Client: The target is ATP synthase subunit delta from a Flavobacteriales bacterium: MGKTTVSTRYAKALFQLSSSNNNSEQVLKELKIVSSTIKREDKLFKMVVNPTIKNNTKQSVFTGLFSREVGSVTMKFLNLVIAKGRASCLLDIIEKYEDIYNIDKNISVVEVVSAEPIPAEIKETIKEKARVNGGEILLKEKIDKKLIGGIVIKRGDLQYDASIRKKINSAKRAFKL

The starting antibody Fv, numbered sequentially along each chain, is: VH: EVQLQQSGPELVKPGASVKMSCKASGYNFAGSAMHWVKQKPGQGLEWIGYIIALIDLIKYNEKFKGKATLTSDKSSSTAYMELSSLTSEDSAVYYCARLDYDDYWGQGTLVTVSA VL: DIVMTQSPATLSVTPGDRVSLSCRASQSLGEIGHWYRQKSHESPRLLIKYASELESGIPSRFSGSGSGSDFTLSINSVEPEDVGVYYCQNFNTYLATFGSGTKLEIK

This is the structural model for those sequences.
């Protein structure tokens, strides 16, 4: 409901600060360390989303985990979000920050789902044909062995199913829309 | 003031186990990470792992999985480390430490494994 | 395994010398390094955080630099009290690693 709007506000505020400090890329790296740690450690995730745990206790745990791995801007931001009772929004806030960063840097994220690892030549072809208005393409590969002989290419809400060889031309036409 | 007081020296036989303690005062013990570090005589520092008592989050250096066991007692603000199946390679000083904005280290516990 | 390798292993100097200690990680992990000094029979003491930030109470003759997997500690005028073993340390995805150590001696 209001959770996505709140998360976007926090992310925008952080991005404005980090951009004014010419530090937006470093802050993104640090936030990804935090998000990956929360996702990897179930006991940490459970604490983060538990409303009965006091905010200063959550801050103590985050300080113990991250104060020596992230810079002061990131650490102060984490503590602010927790102090405002928004710890449960942290993963969404980090995702929104990355979205804002990517838009600002003209970076498009393209996900490629295949049954087997894709050869580098095919990866470059996908990048070349996915490019719109110039800009950087970040390919994210995902292996789904349930696919039989095909490649699924996702860009935002658009999705294409193509064989490695036969359907590359179809993907070219689709991405030019 | 923050203090970490460790248990005294241990002289133990190969194959036995030893359990040492680190009593904390002056800060929120349960919500902070307590680290453990090994130092063999004349050698460098080797990180063992940490425990966060509040959420029972324990992480080990892969090298020490099966050798070290970290536990804690929140009511006494005390962290524990047990070393099992001792060999001469386990003879070392073992430190507890809080490693966040500022460091606090215990005085170390000397473990000597002697036949 | 992640290894942080320091060089030189031992450094013998005269008071007043400028020295530099090097630390290299075996993998390109984390860009934030910390430095400790351990005097004989004492616990380690934090000197430098985040590659270059001097810890409170540490003399200004100490400085740090570096990025990626390479970090440097410098002492611009060594004093006799600086004798000890220096360790670099990194956190990589909440795991800690200490370097191999550099022993600083006075001739």
């Amino acid at each position: 409901m209001g959770k996505t709007t709140v998360s976007t506000r926090y992310a925008k505020a952080l991005f404005q600060l980090s951009s004014s400090n010419n530090n937006s890329e470093q802050v993104l790296k640090e936030l990804k360390i935090v998000s990956s740690t929360i996702k990897r450690e179930d006991k940490l995730f459970k604490m983060v989303v538990n409303p009965t745990i006091k905010n200063n206790t959550k801050q103590s745990v985050f300080t113990g985990l991250f104060s020596r791995e992230v810079g002061s801007v990131t650490m102060k931001f984490l503590n602010l979000v927790i102090a405002k009772g928004r710890a449960s929004c942290l993963l969404d806030i980090i995702e929104k920050y990355e979205d804002i960063y990517n838009i600002d840097k003209n970076i498009s994220v393209v996900e490629v789902v295949s049954a087997e690892p894709i050869p580098a030549e095919i990866k470059e072809t996908i990048k070349e044909k996915a490019r719109v208005n110039g800009g950087e393409i970040l390919l994210k590969e995902k292996i789904d062995k349930k696919l039989i002989g095909g490649i699924v290419i996702k860009r935002g809400d658009l999705q294409y199913d193509a064989s490695i060889r036969k359907k590359i031309n179809s993907a070219k036409r689709a991405f030019k829309l | 003031e923050v203090q970490l007081q460790q248990s005294g020296p241990e002289l133990v036989k190969p194959g036995a186990s030893v359990k040492m303690s680190c009593k904390a005062s002056g800060y929120n013990f349960a919500g902070s990470a307590m680290h453990w570090v090994k130092q063999k005589p004349g050698q460098g520092l080797e990180w063992i792992g940490y425990i966060i008592a509040l959420i029972d989050l324990i992480k080990y250096n892969e090298k020490f999985k099966g050798k070290a066991t970290l536990t804690s007692d929140k009511s006494s603000s005390t962290a524990y480390m047990e070393l099992s199946s001792l060999t001469s390679e386990d003879s070392a000083v073992y430190y507890c430490a809080r490693l966040d904005y500022d460091d606090y280290w215990g005085q170390g516990t000397l473990v000597t494994v002697s036949a | 395994d992640i290894v942080m390798t320091q060089s030189p292993a031992t450094l013998s100097v005269t008071p007043g010398d400028r020295v530099s200690l090097s630390c290299r990680a075996s993998q390109s992990l984390g860009e934030i390094g910390h430095w400790y000094r351990q005097k004989s029979h004492e616990s380690p003491r934090l000197l430098i955080k985040y590659a270059s930030e001097l810890e409170s109470g540490i003399p200004s003759r100490f400085s740090g630099s570096g990025s990626g997997s390479d970090f440097t500690l410098s002492i611009n005028s060594v004093e006799p009290e600086d004798v000890g073993v220096y360790y670099c340390q990194n956190f990589n995805t909440y795991l800690a690693t200490f370097g191999s150590g550099t022993k600083l001696e006075i001739k």

Consultant: Every structure here, and every gain, loss or tie, is computed rather than measured.

Client: The first trial pairs heavy-chain I55H and K59R in CDR-H2. I55 packs against target L44 and M47, and K59 forms a salt bridge with target E41. What happens?

Consultant: Predicted binding is weaker. H55 touches target M47 and I53 but loses L44, while R59 keeps the bridge but approaches the positive target R40. A polar ring on a hydrophobic patch, charge repulsion, or both could be responsible.

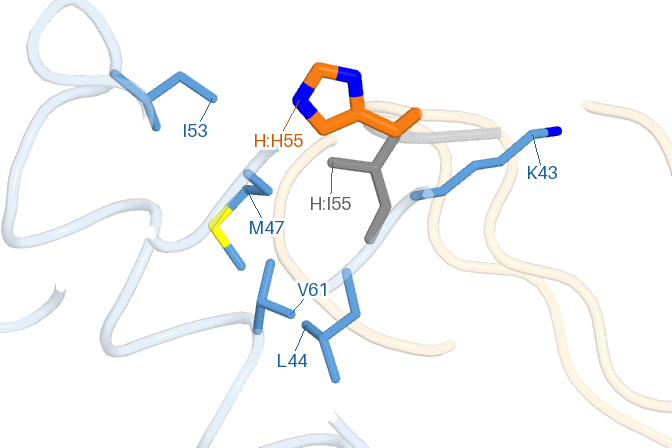
Heavy-chain I55H near target L44, M47 and I53, with the old side chain gray, the new one orange and target residues blue. Each close-up shows one of several predicted models, with close polar atoms joined by dashes; only those that persist from model to model count as bonds in the text.

Client: What about heavy-chain I52E with light-chain H34N? I52 rests on target V61 and L65; H34, in CDR-L1, lies against target R68 and hydrogen-bonds to its backbone.

Consultant: The modelled interaction gets weaker. E52 retains only V61, and N34 hardly reaches R68. Placing a charge against hydrophobic residues may be costly, as may loosening the hold on R68.

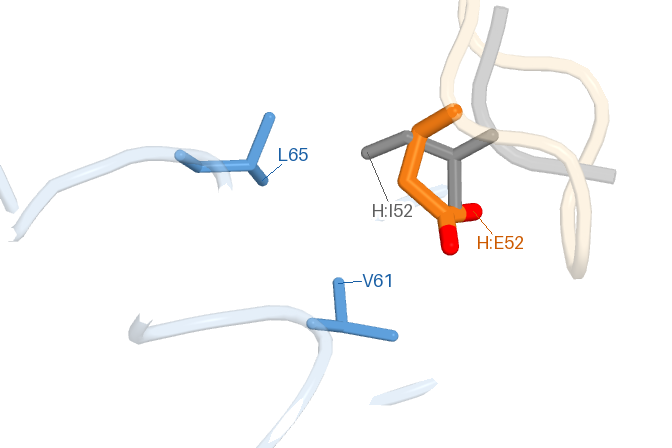
Heavy-chain I52E beside target V61 and L65.

Client: And light-chain F91Y with Y94E, in CDR-L3? F91 contacts target R68 and E69. Y94 touches target T37, E41 and L65, and hydrogen-bonds to E41 and E69.

Consultant: This pair weakens predicted binding. Y91 keeps the same partners. E94 gains a salt bridge to target R40, but gives up the tyrosine's contacts and sits near the negative E41, probably a poor exchange.

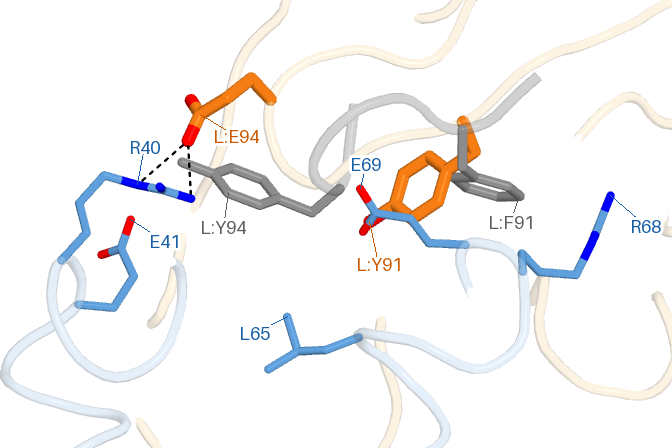
Light-chain Y94E and F91Y near target R40, E41, R68 and E69, with the old binder overlaid on the new pose.

Client: How do heavy-chain G31L and light-chain Y50F fare? G31, in CDR-H1, makes backbone hydrogen bonds with target S60 and V61. Y50, in CDR-L2, touches target S67 and hydrogen-bonds to its backbone.

Consultant: Predicted binding is about the same. L31 packs against target T57 and S60, and F50 against target R68, V70 and G71. New packing may offset the lost hydrogen bonds.

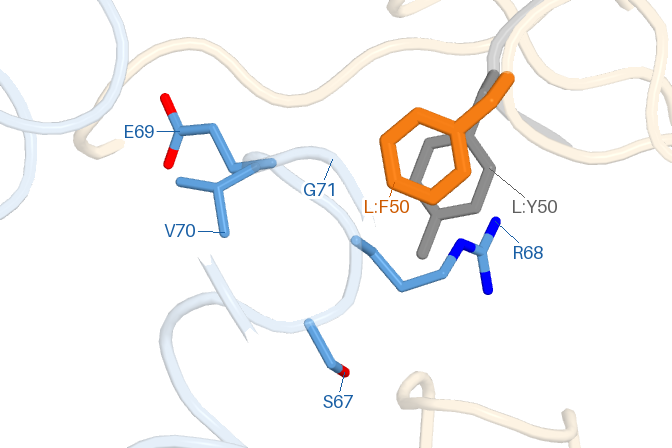
Light-chain Y50F beside target S67, R68, V70 and G71.

Client: Now take heavy-chain N28D and I52V. N28 only grazes target S60, while I52 contacts target V61 and L65.

Consultant: The modelled interaction hardly changes. D28 stays peripheral. V52 keeps V61, and heavy-chain L57 picks up L65, perhaps compensating for the shorter side chain.

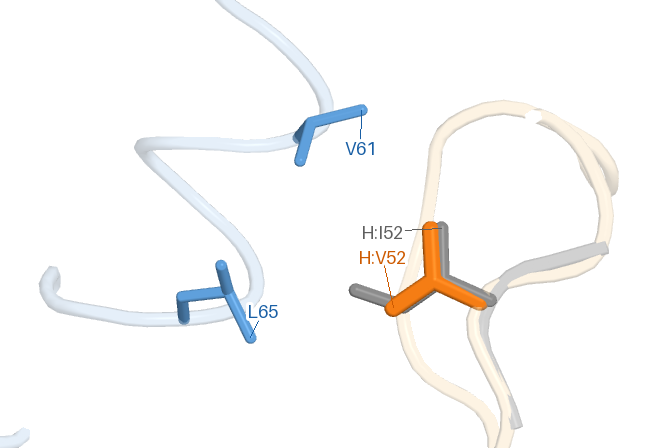
Heavy-chain I52V near target V61 and L65.

Client: What does heavy-chain L57S do? That CDR-H2 leucine leans on target E41.

Consultant: It makes predicted binding weaker. Serine hydrogen-bonds to E41, but neighbouring heavy-chain D56 loses its backbone hydrogen bond to target K43. Leucine's bulk may help seat this loop.

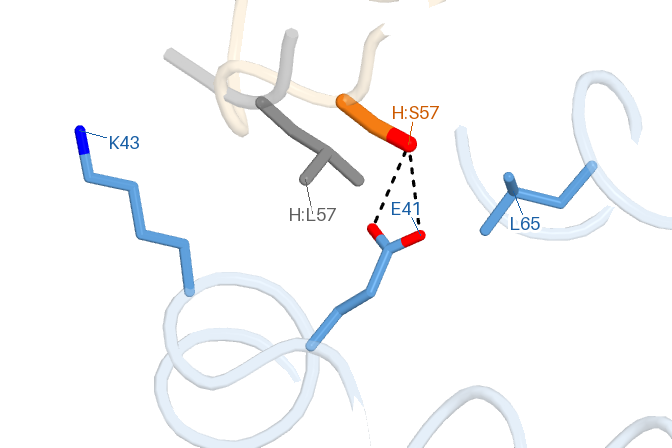
Heavy-chain L57S with target E41, K43 and L65.

Client: Suppose light-chain H34E replaces the histidine that touches target R68 and hydrogen-bonds to its backbone?

Consultant: The modelled interaction gets weaker. E34 touches R68 without forming a salt bridge, the hydrogen bond disappears, and light-chain L46 loses contact with R68. Histidine's fit seems to matter more than an opposite charge, consistent with the H34N trial.

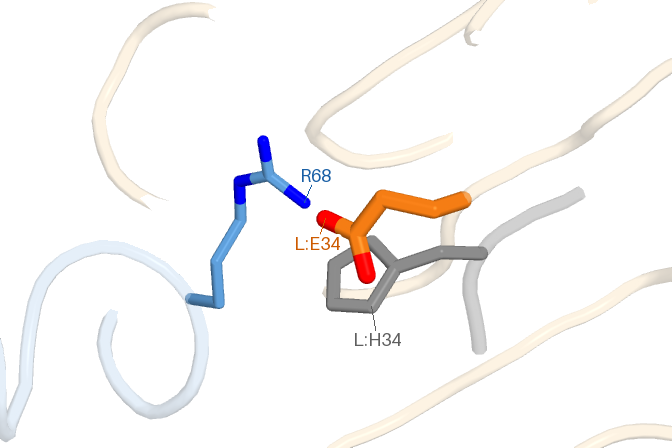
Light-chain H34E beside target R68.

Client: How about heavy-chain D100N with light-chain Y50L? D100, in CDR-H3, touches target T63 and makes a backbone hydrogen bond with target R68. Y50 holds target S67.

Consultant: Predicted binding stays roughly level. N100 preserves both interactions, and L50 trades S67 for packing against R68. Neither the aspartate's charge nor the tyrosine's hydroxyl appears essential.

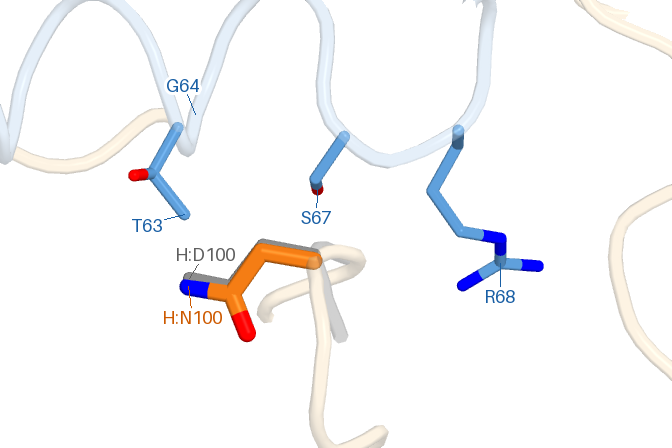
Heavy-chain D100N near target T63, G64, S67 and R68.

Client: And heavy-chain G31P, at the glycine hydrogen-bonded to target S60 and V61?

Consultant: Predicted binding is stronger, so this becomes the baseline. Proline packs against S60, though those hydrogen bonds vanish, as does the salt bridge from heavy-chain K59 to target E41. The contacts don't explain the gain; proline may stiffen the loop in a suitable shape.

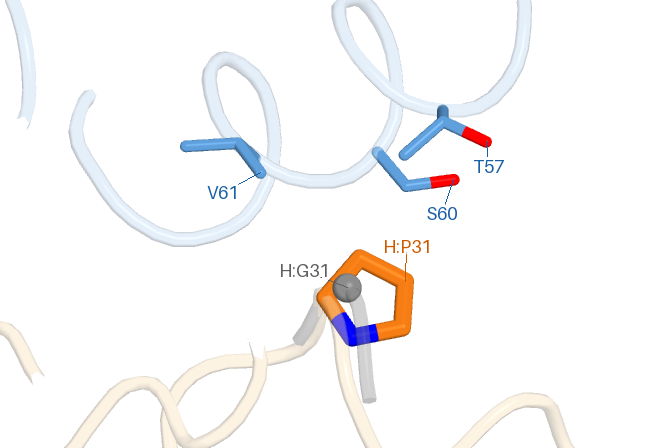
Heavy-chain G31P beside target T57, S60 and V61.

Client: What follows from heavy-chain P31V with I55V? P31 rests on target S60, and I55 on target L44 and M47.

Consultant: The modelled interaction gets much weaker. V31 still touches S60, but V55 loses L44, and heavy-chain I52 loses target V61. Reduced hydrophobic packing and the loss of proline's rigidity could both contribute.

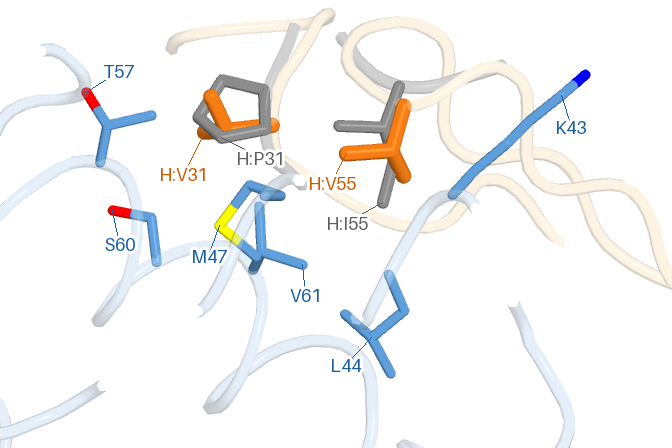
Heavy-chain I55V and P31V near target L44, M47, T57 and S60.

Client: Consider heavy-chain D100Q with light-chain T93V. D100 contacts target T63 and R68; T93, in CDR-L3, makes a backbone hydrogen bond with target E69.

Consultant: Together they give stronger predicted binding, and both join G31P in the baseline. The backbone bonds persist, Q100 also reaches target G64, and V93 packs against target L65 and F66. The heavy-chain K59 salt bridge returns too. Extra packing plausibly helps, but neither mutation can be credited separately.

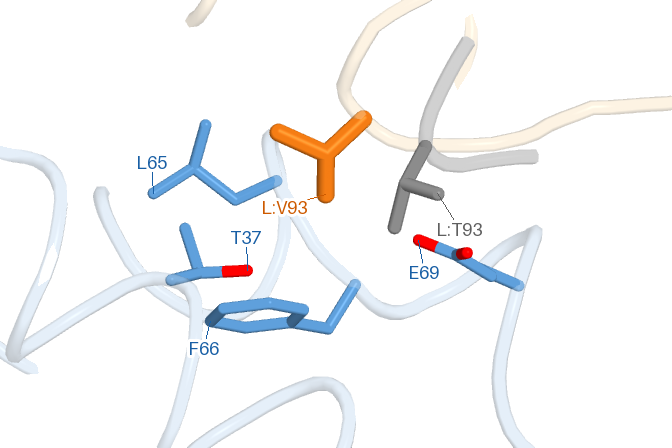
Light-chain T93V near target L65, F66 and E69, with the old binder overlaid on the new pose.

Client: What about heavy-chain I52V alone on this baseline, where I52 lies against target V61 and L65?

Consultant: There is little change in predicted binding. V52 merely brushes L65, and light-chain V93 loses target F66. Those losses appear tolerable, perhaps because valine keeps the site nonpolar.

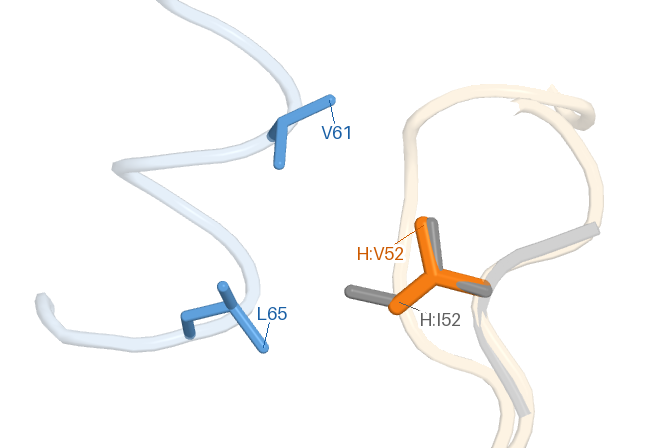
Heavy-chain I52V with target V61 and L65.

Client: And heavy-chain P31F? The proline now touches target T57 and S60.

Consultant: Predicted binding is weaker. Phenylalanine contacts the same pair, while heavy-chain A33 loses target G64. The larger ring finds no new partner, again suggesting that proline's value lies in shaping the backbone.

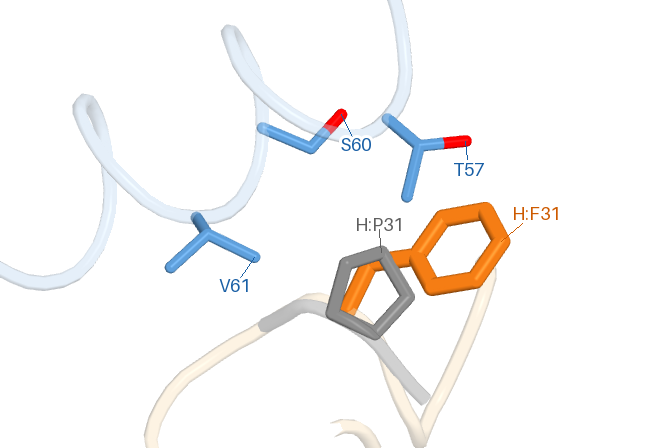
Heavy-chain P31F beside target T57, S60 and V61.

Client: What if heavy-chain I52V comes with D102E? I52 packs against target V61 and L65, while D102, in CDR-H3, has no consistent target contact.

Consultant: The modelled interaction is essentially unchanged. V52 again only skims L65, and E102 finds no lasting partner, which probably explains why its extra length adds nothing.

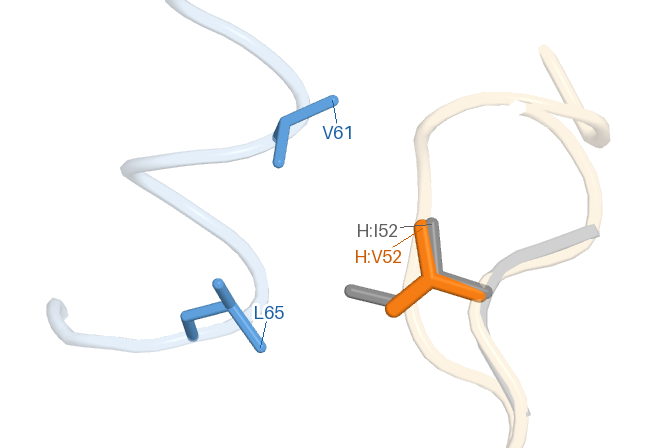
Heavy-chain I52V next to target V61 and L65.

Client: Which design is best overall?

Consultant: The one carrying heavy-chain G31P and D100Q and light-chain T93V. Its predicted binding is stronger than the starting design's, and its interface is modelled with confidence: VH: EVQLQQSGPELVKPGASVKMSCKASGYNFAPSAMHWVKQKPGQGLEWIGYIIALIDLIKYNEKFKGKATLTSDKSSSTAYMELSSLTSEDSAVYYCARLQYDDYWGQGTLVTVSA VL: DIVMTQSPATLSVTPGDRVSLSCRASQSLGEIGHWYRQKSHESPRLLIKYASELESGIPSRFSGSGSGSDFTLSINSVEPEDVGVYYCQNFNVYLATFGSGTKLEIK

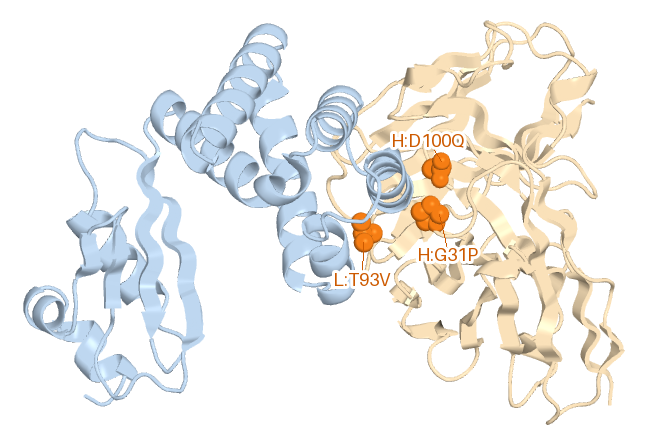
The final complex, with the target pale blue, the binder pale orange and side chains that differ from the start as orange spheres.

Client: So what does this target want from a binder?

Consultant: The predictions favor enclosing target R68, with hydrogen bonds from light-chain H34, Y36 and Q89, packing from light-chain L46 and F91, and a salt bridge from heavy-chain D103. Target L44, M47, V61, L65 and F66 suit nonpolar partners: isoleucine at heavy-chain 55, isoleucine or valine at heavy-chain 52, and probably valine at light-chain 93, which comes paired with glutamine at heavy-chain 100.

They also favor proline at heavy-chain 31, and keeping heavy-chain L57 and K59 and light-chain Y94 around target E41. Light-chain 50 appears more forgiving. They argue against shrinking heavy-chain L57 to serine, replacing light-chain H34 with glutamate, or swapping the proline for phenylalanine. Less certainly, since the evidence comes from paired mutations, avoid polar residues on the hydrophobic patch and new charges beside the mixed target pair R40 and E41.